# A helical minibinder against phosphopantetheine adenylyltransferase

How do you fit a binder to a surface that is greasy and charged at once? That was the problem posed by this site on phosphopantetheine adenylyltransferase, where a helix, a loop and a strand set tyrosines, prolines and leucines among acids and bases. Hydrocarbon generally gains from being covered, while a charged group pays for losing its water unless it finds a partner.

Our target had this sequence: MPKVAVGGTFQYLHDGHARLIEKAFEIAGDGKVYIGLTSDEMLQKNHSIDNYENRRVRLLEYIDEMEIPKEKYEITRLNDPCGPTVEEDFDYIVVSPETYPVALKINRIREKKGKNPLEIVYVEYVMAEDGTPISSTRIAKGEIDRHGKMKRESQA

The starting binder, 77 residues long, had this one: SMSQAEIKAEVEKKRQEALKLIEELRNGPDAPKEERRKKFLEINKIMLEVLEEFGDNEFGKAFLDEIAVLSEEAIKQ

The predicted pose of the binder on its target:
């Protein structure tokens, strides 16, 4: 049964996050998805990002709306970028362009520990209306919504 | 301390090494799973080298984005 890792902050749960989560469940099939959710300590109290528990609740609700049974996944707190994947028995890690470097470093650490490498599954950015990637930073700045639709500030 | 031209040339060398392995993946979809995984890991090592040496450089960033896409497409076959 595949064990699939995916990590992130999952603020705003925008379409890029949706694509990552969907890919993780696709890869897992009958297996299990392990979602690493960044702790508040890891984020160094960035005030534009909701606390861990609020992000966790919204993530649970989001996956529940996808009608995925709770036994198919687990949310764990991440206190460092690598999390449990440097030692534990995982098969896949699903990454965005932003997290791909972390997966490469995880596999280096696993190799030094004599462990099999994770298979890295790369998911491209989802583009906003203007052809630039959807990101939590752009949403926080009010440039786009979570679906990449442009905010109408310039259309006053 | 390398010039921009020297960085570009070195990244291009790494790019050609990675593309050769990607082509081997594309041409051998029926190869043993372990052989395909080993080539994928060789590509990942080249990517890590570029990330560590040139990850802040525009040529390094472009390399990483390109190779990530192509290698994923090749292994998915």

The binder's second helix lay along the target's helix, which included Y100, L104 and R108, while its third helix reached toward the strand bearing Y122. To keep your bearings, remember that every substitution was made in the binder, and that residues numbered 100 or above belong to the target.

We will compare each candidate with the best design so far. Every structure and every effect on binding came from computation, and none was measured.

## Around the target's tyrosines and helix

The first candidate carried A68R, on the third helix, and predicted affinity was essentially unchanged. Alanine had rested against the target's Y100 and Y122. Arginine kept both contacts and added a hydrogen bond to Y122, but that brought no clear advantage, so the starting design stayed in place.

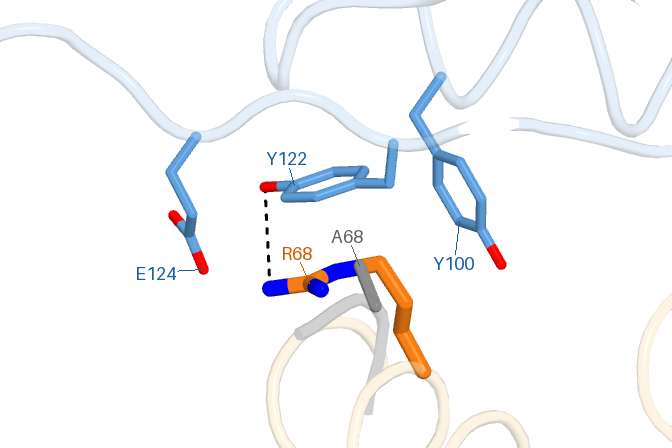
A68R is shown with the old side chain in gray, the new one in orange, and the target's Y100, Y122 and E124 in blue. Throughout, dashed lines are the polar contacts of just the one model drawn; only those that persist from model to model count as bonds in the text.

A turn along that helix, S71F was computed to be unfavorable. Serine had only grazed the target's Y100, and with phenylalanine the binder could not be placed reliably. The ring may have been too bulky, though there were no trustworthy contacts to confirm it.

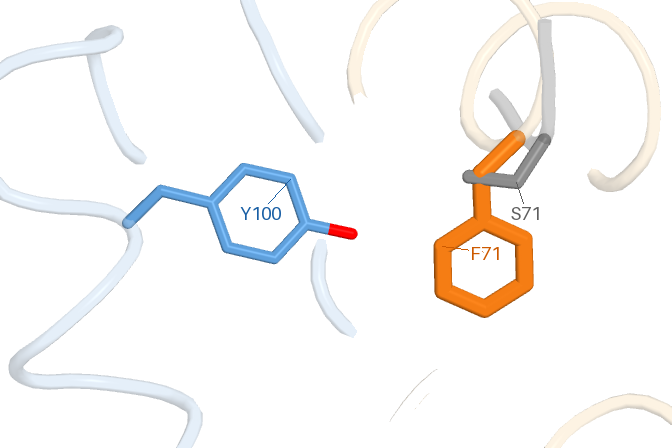
S71F is overlaid on the earlier design's pose, beside the target's Y100.

On the second helix, L48Y lowered predicted affinity. Leucine had leaned on the target's R108, whereas the tyrosine candidate had no dependable binding arrangement. Aromatic rings often stack well on arginine, but perhaps there was too little room here.

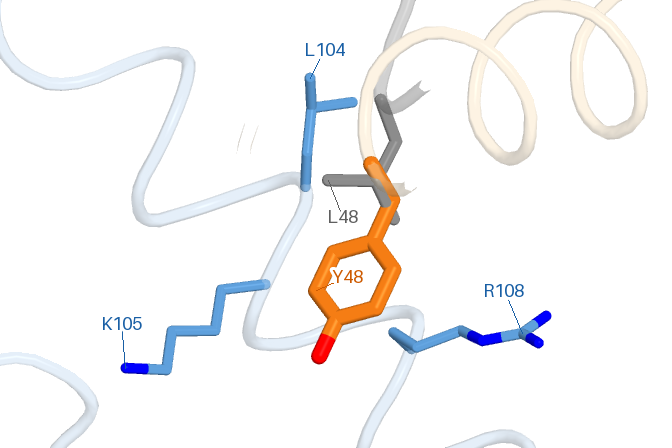
L48Y is shown with the target's L104, K105 and R108.

With A68V, predicted binding was weaker. Alanine's contacts with the two target tyrosines gave way to an uncertain placement. Since the larger arginine had been tolerated, size alone was a poor explanation. Valine branches right beside the backbone, which may have suited neither the helix nor the space available.

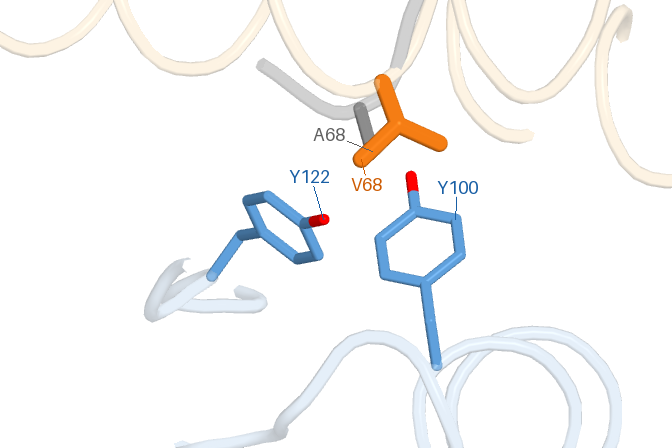
A68V appears beside the target's Y100 and Y122.

## The target's strand

Next came I75K, on the third helix, and predicted affinity rose. Isoleucine had scarcely reached the target's E119, whereas lysine made a hydrogen bond to the backbone of I120. The binder's E72 also gained one to the backbone of Y122. An exposed strand offers polar backbone groups that hydrocarbon cannot satisfy, which probably explains the gain. This became the best design so far.

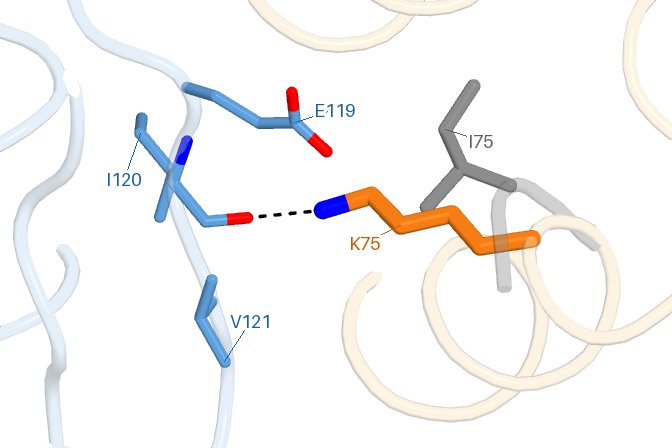
I75K is shown alongside the target's E119, I120 and V121.

At the same position, K75F was predicted to be very harmful. Phenylalanine's side chain could not supply lysine's hydrogen bond to I120, and no reliable complex emerged. That fitted a preference for a polar group here, and the lysine was kept.

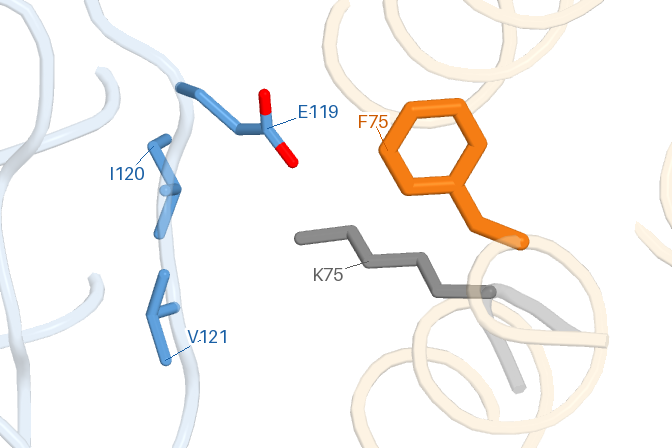
K75F is laid onto the earlier design's pose, with the target's E119, I120 and V121.

## Where helix meets helix

For M47L, on the binder's second helix, predicted affinity was far lower. Methionine and leucine both lay against the target's Y100 and L104, so the contacts did not explain the loss. Methionine's flexible, unbranched chain may have fitted in a way that leucine could not copy.

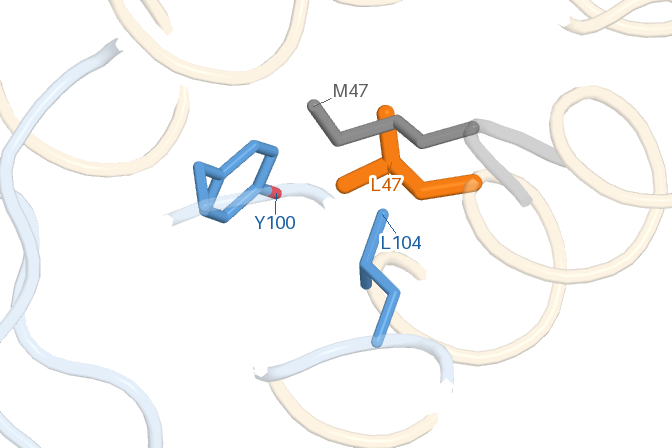
M47L is shown against the target's Y100 and L104.

Next door, L48G made predicted binding much stronger. Leucine had pressed against the target's L104 and R108, and glycine hardly met either. Around it, however, the interface rearranged. The binder's N44 moved its contact from L104 to I120, K45 settled against E111, and E49 against R108, while A68 lost touch with Y122 and V69 with E124.

Glycine usually costs a helix some stability, so why would it help? A reasonable inference is that leucine had acted as a spacer, keeping its neighbors from the target. This candidate, L48G/I75K relative to the start, became the best design so far.

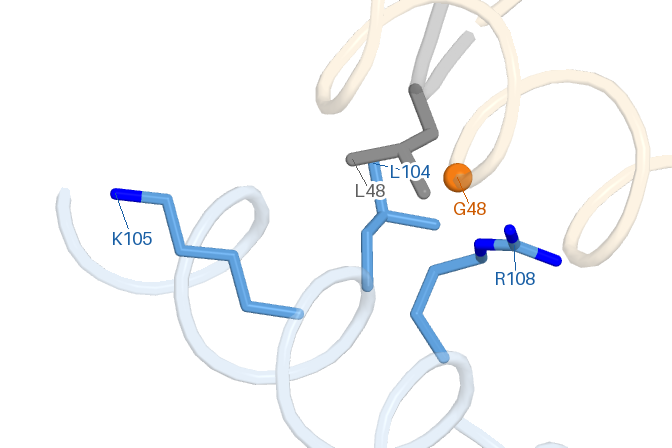
L48G appears with the target's L104, K105 and R108.

One turn earlier in the helix, N44V caused predicted affinity to fall sharply. Asparagine had made a hydrogen bond to the target's Y100 and rested on I120, while valine left the binder's position in doubt. Either the loss of polarity or the branch near the backbone could have been responsible.

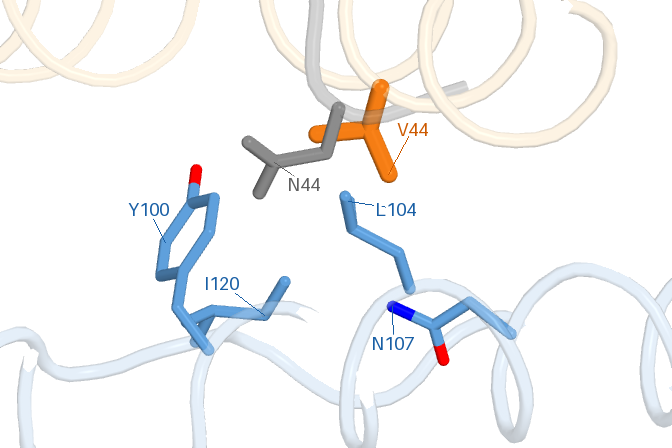
N44V is shown among the target's Y100, L104, N107 and I120.

E52Q, farther along the same helix, was computed to be strongly unfavorable. Glutamate had formed salt bridges with the target's R108 and K112, and glutamine managed only a hydrogen bond to R108. The binder's K45 and E49 also lost their packing against E111 and R108, respectively. Because glutamine has nearly the shape of glutamate, the missing charge was the likely cause.

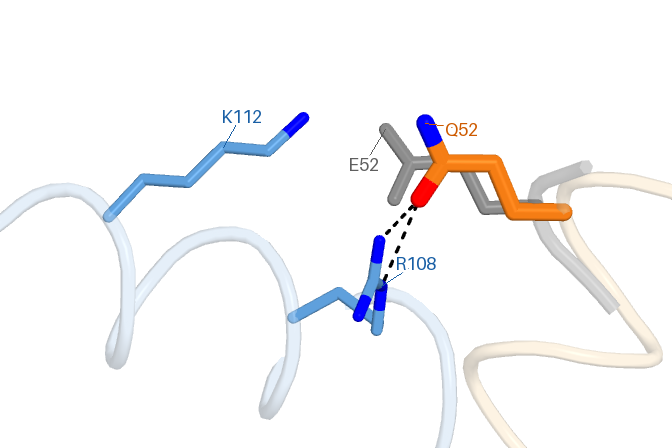
E52Q is pictured with the target's R108 and K112.

The substitution N44E was predicted to be harmless, though no improvement. Glutamate stayed against the target's I120 but lacked the hydrogen bond to Y100, and the binder's E52 took over from E49 in packing against R108. That hydrogen bond therefore looked dispensable, suggesting that valine's trouble lay in its shape or general greasiness. Asparagine was retained.

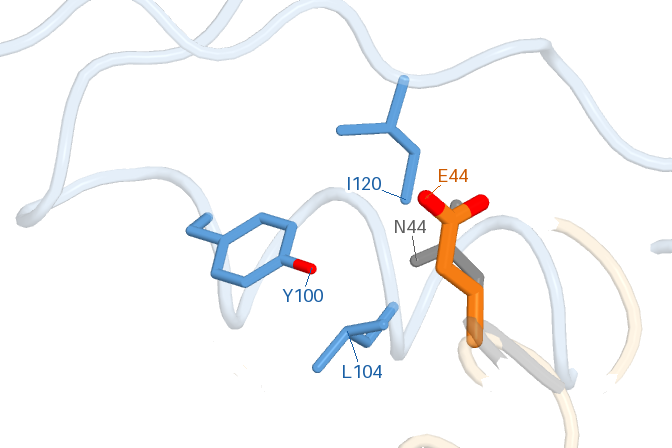
N44E is shown near the target's Y100, L104 and I120.

## Along the binder's second helix

With R37H, predicted affinity fell a long way. Arginine had both lain against the target's E119 and formed a salt bridge with it. Histidine, shorter and mostly uncharged at neutral pH, kept only the packing, which pointed to the ion pair as the valuable part.

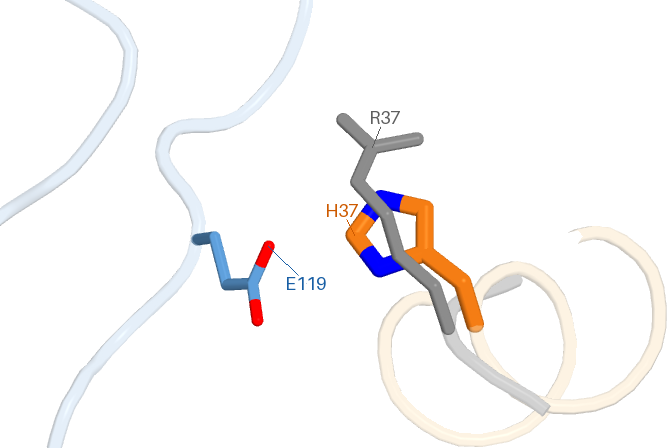
R37H appears next to the target's E119.

The candidate with G48Y had much weaker predicted binding. Where glycine had made almost no contact, tyrosine met the target's L104, K105 and R108. But the binder shifted: its N44 gave up Y100 and I120 for L104, and its K45 no longer packed against E111. The ring seemed to gain its own contacts at its neighbors' expense.

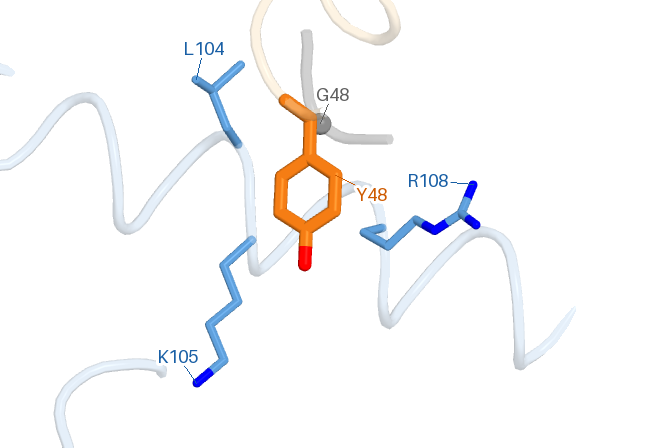
G48Y is shown with the target's L104, K105 and R108.

For L41Y, predicted affinity was lower. Leucine had covered P117 in the target's loop. Tyrosine did so too and also reached E119, while the binder's E49 lost its contact with R108. The larger ring may have disturbed how the helix sat, although the contacts did not settle the matter.

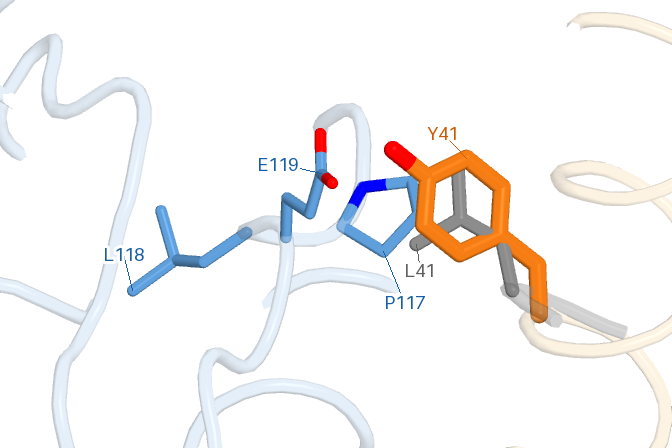
L41Y is pictured beside the target's P117, L118 and E119.

R37N was predicted to be harmful. Asparagine replaced arginine's packing and salt bridge with a hydrogen bond to the target's E119. The penalty was smaller than for histidine, perhaps because a neutral hydrogen bond partly stood in for the ion pair. The binder kept its arginine.

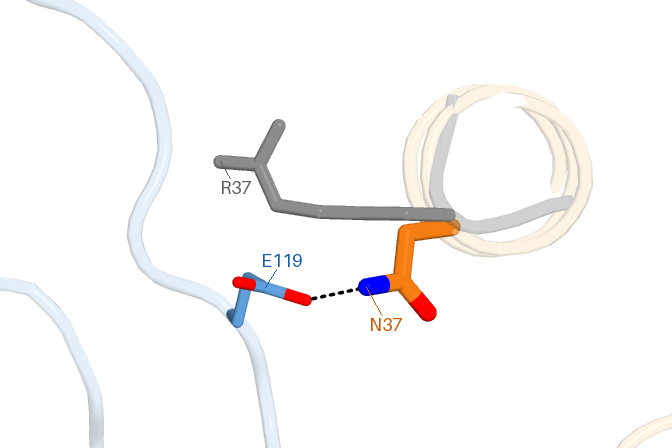
R37N is shown with the target's E119.

## The tyrosine pair and the charged helix face

A68R was then made in the L48G/I75K background, and predicted affinity was higher. Here alanine had touched only the target's Y100. Arginine reached both Y100 and Y122 and made a hydrogen bond to the latter, although the binder's N44 lost its hydrogen bond to Y100 and its K76 lost a salt bridge with E124.

You will recall that this substitution made no difference in the starting design, where alanine already touched both tyrosines. Arginine's reach may have become useful once the Y122 contact was gone. This candidate became the best design so far.

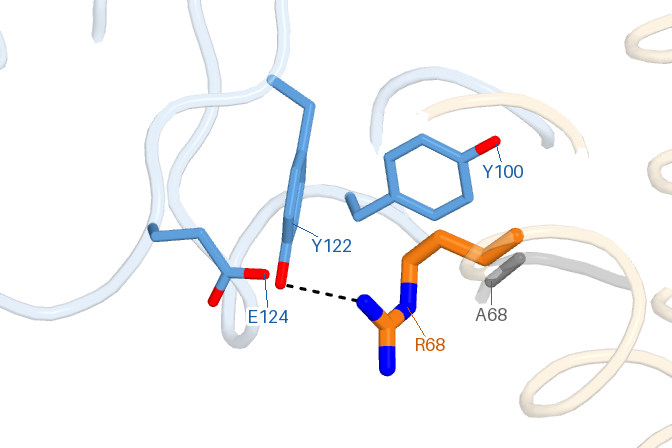
A68R appears with the target's Y100, Y122 and E124.

On the second helix, E52D left predicted binding about the same. The shorter aspartate lay against the target's R108 and kept that salt bridge, but lacked the one to K112. A close approach of like charges, between the binder's E49 and the target's E111, also disappeared. Set beside E52Q, this suggested that negative charge near R108 mattered more than length. Glutamate stayed.

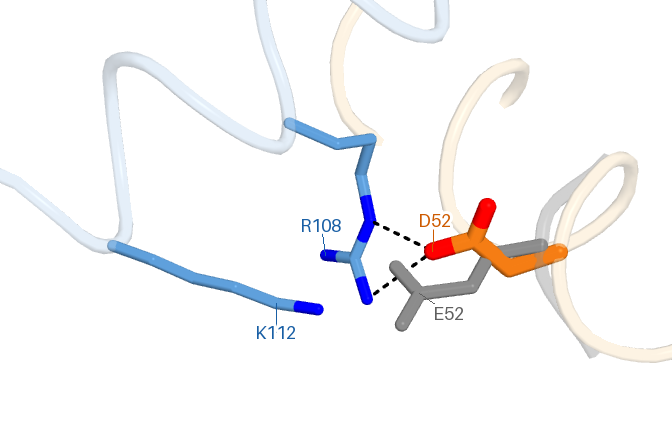
E52D is shown near the target's R108 and K112.

G48W was computed to be highly unfavorable. Unlike glycine, tryptophan spread across the target's L104, K105 and R108. Meanwhile the binder's R37 and K45 lost their packing against E119 and E111, and its N44 traded I120 for L104. As with tyrosine, the side chain appeared to act as a wedge.

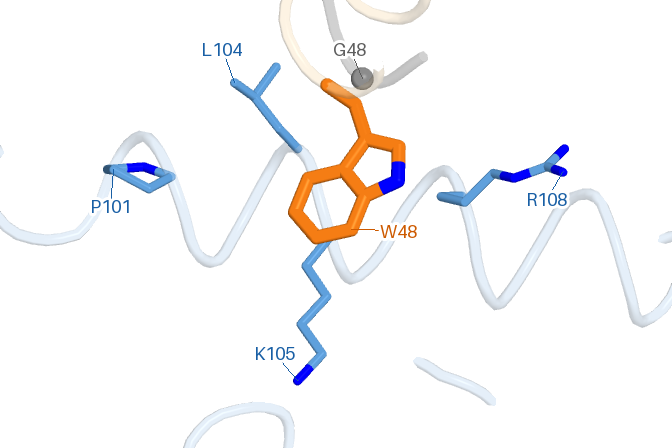
G48W is pictured among the target's P101, L104, K105 and R108.

With G48E, predicted affinity fell steeply. Glutamate lay against the target's L104 and R108, which glycine had only brushed, and brought its charge close to the acidic E111. The binder's R37, N44 and K45 lost the same contacts as with tryptophan. Repulsion may have contributed, but the shared losses suggested that taking up the space was itself costly.

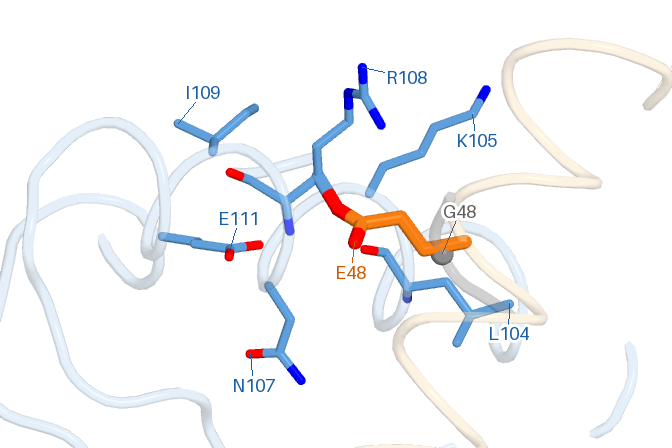
G48E is shown with target residues including L104, R108 and E111.

## The whole interface

The best design overall carried L48G/A68R/I75K. Its predicted binding was far stronger than that of the starting design, and its interface was modelled with confidence.

This was its sequence: SMSQAEIKAEVEKKRQEALKLIEELRNGPDAPKEERRKKFLEINKIMGEVLEEFGDNEFGKAFLDEIRVLSEEAKKQ

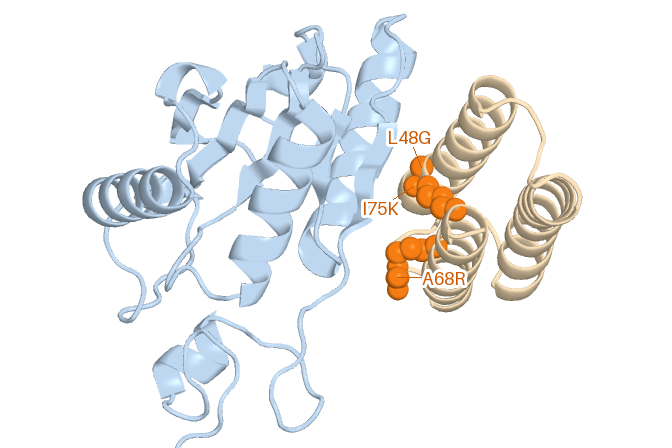
The whole complex is shown with the target in pale blue, the binder in pale orange, and the substituted positions of L48G/A68R/I75K as orange spheres.

So what did this target want from a binder? Opposite its L104 and R108, the predictions favored leaving room. Glycine at binder position 48 outranked leucine, tyrosine, tryptophan and glutamate, though other small residues were not tried. Around that gap, they favored methionine at 47 against Y100 and L104, and leucine at 41 against P117. The binder's L51 and K45 added hydrophobic contact and a salt bridge, respectively, but neither was varied.

The predictions also favored matched charges toward both ends of the second helix's contact surface: arginine at 37 for the target's E119, and either acid at 52 for R108. Position 44 accepted asparagine or glutamate against I120. On the third helix, they favored long hydrogen-bond donors, with lysine at 75 reaching the strand's backbone and, once L48G/I75K was present, arginine at 68 spanning the tyrosines.

They argued against removing the charge at 37 or 52, against valine at 44 or 68 and leucine at 47, and against aromatic rings at 41, 48, 71 or 75. Above all, they favored judging a side chain by what it allowed the whole interface to do, since more contacts at one position could mean fewer for its neighbors.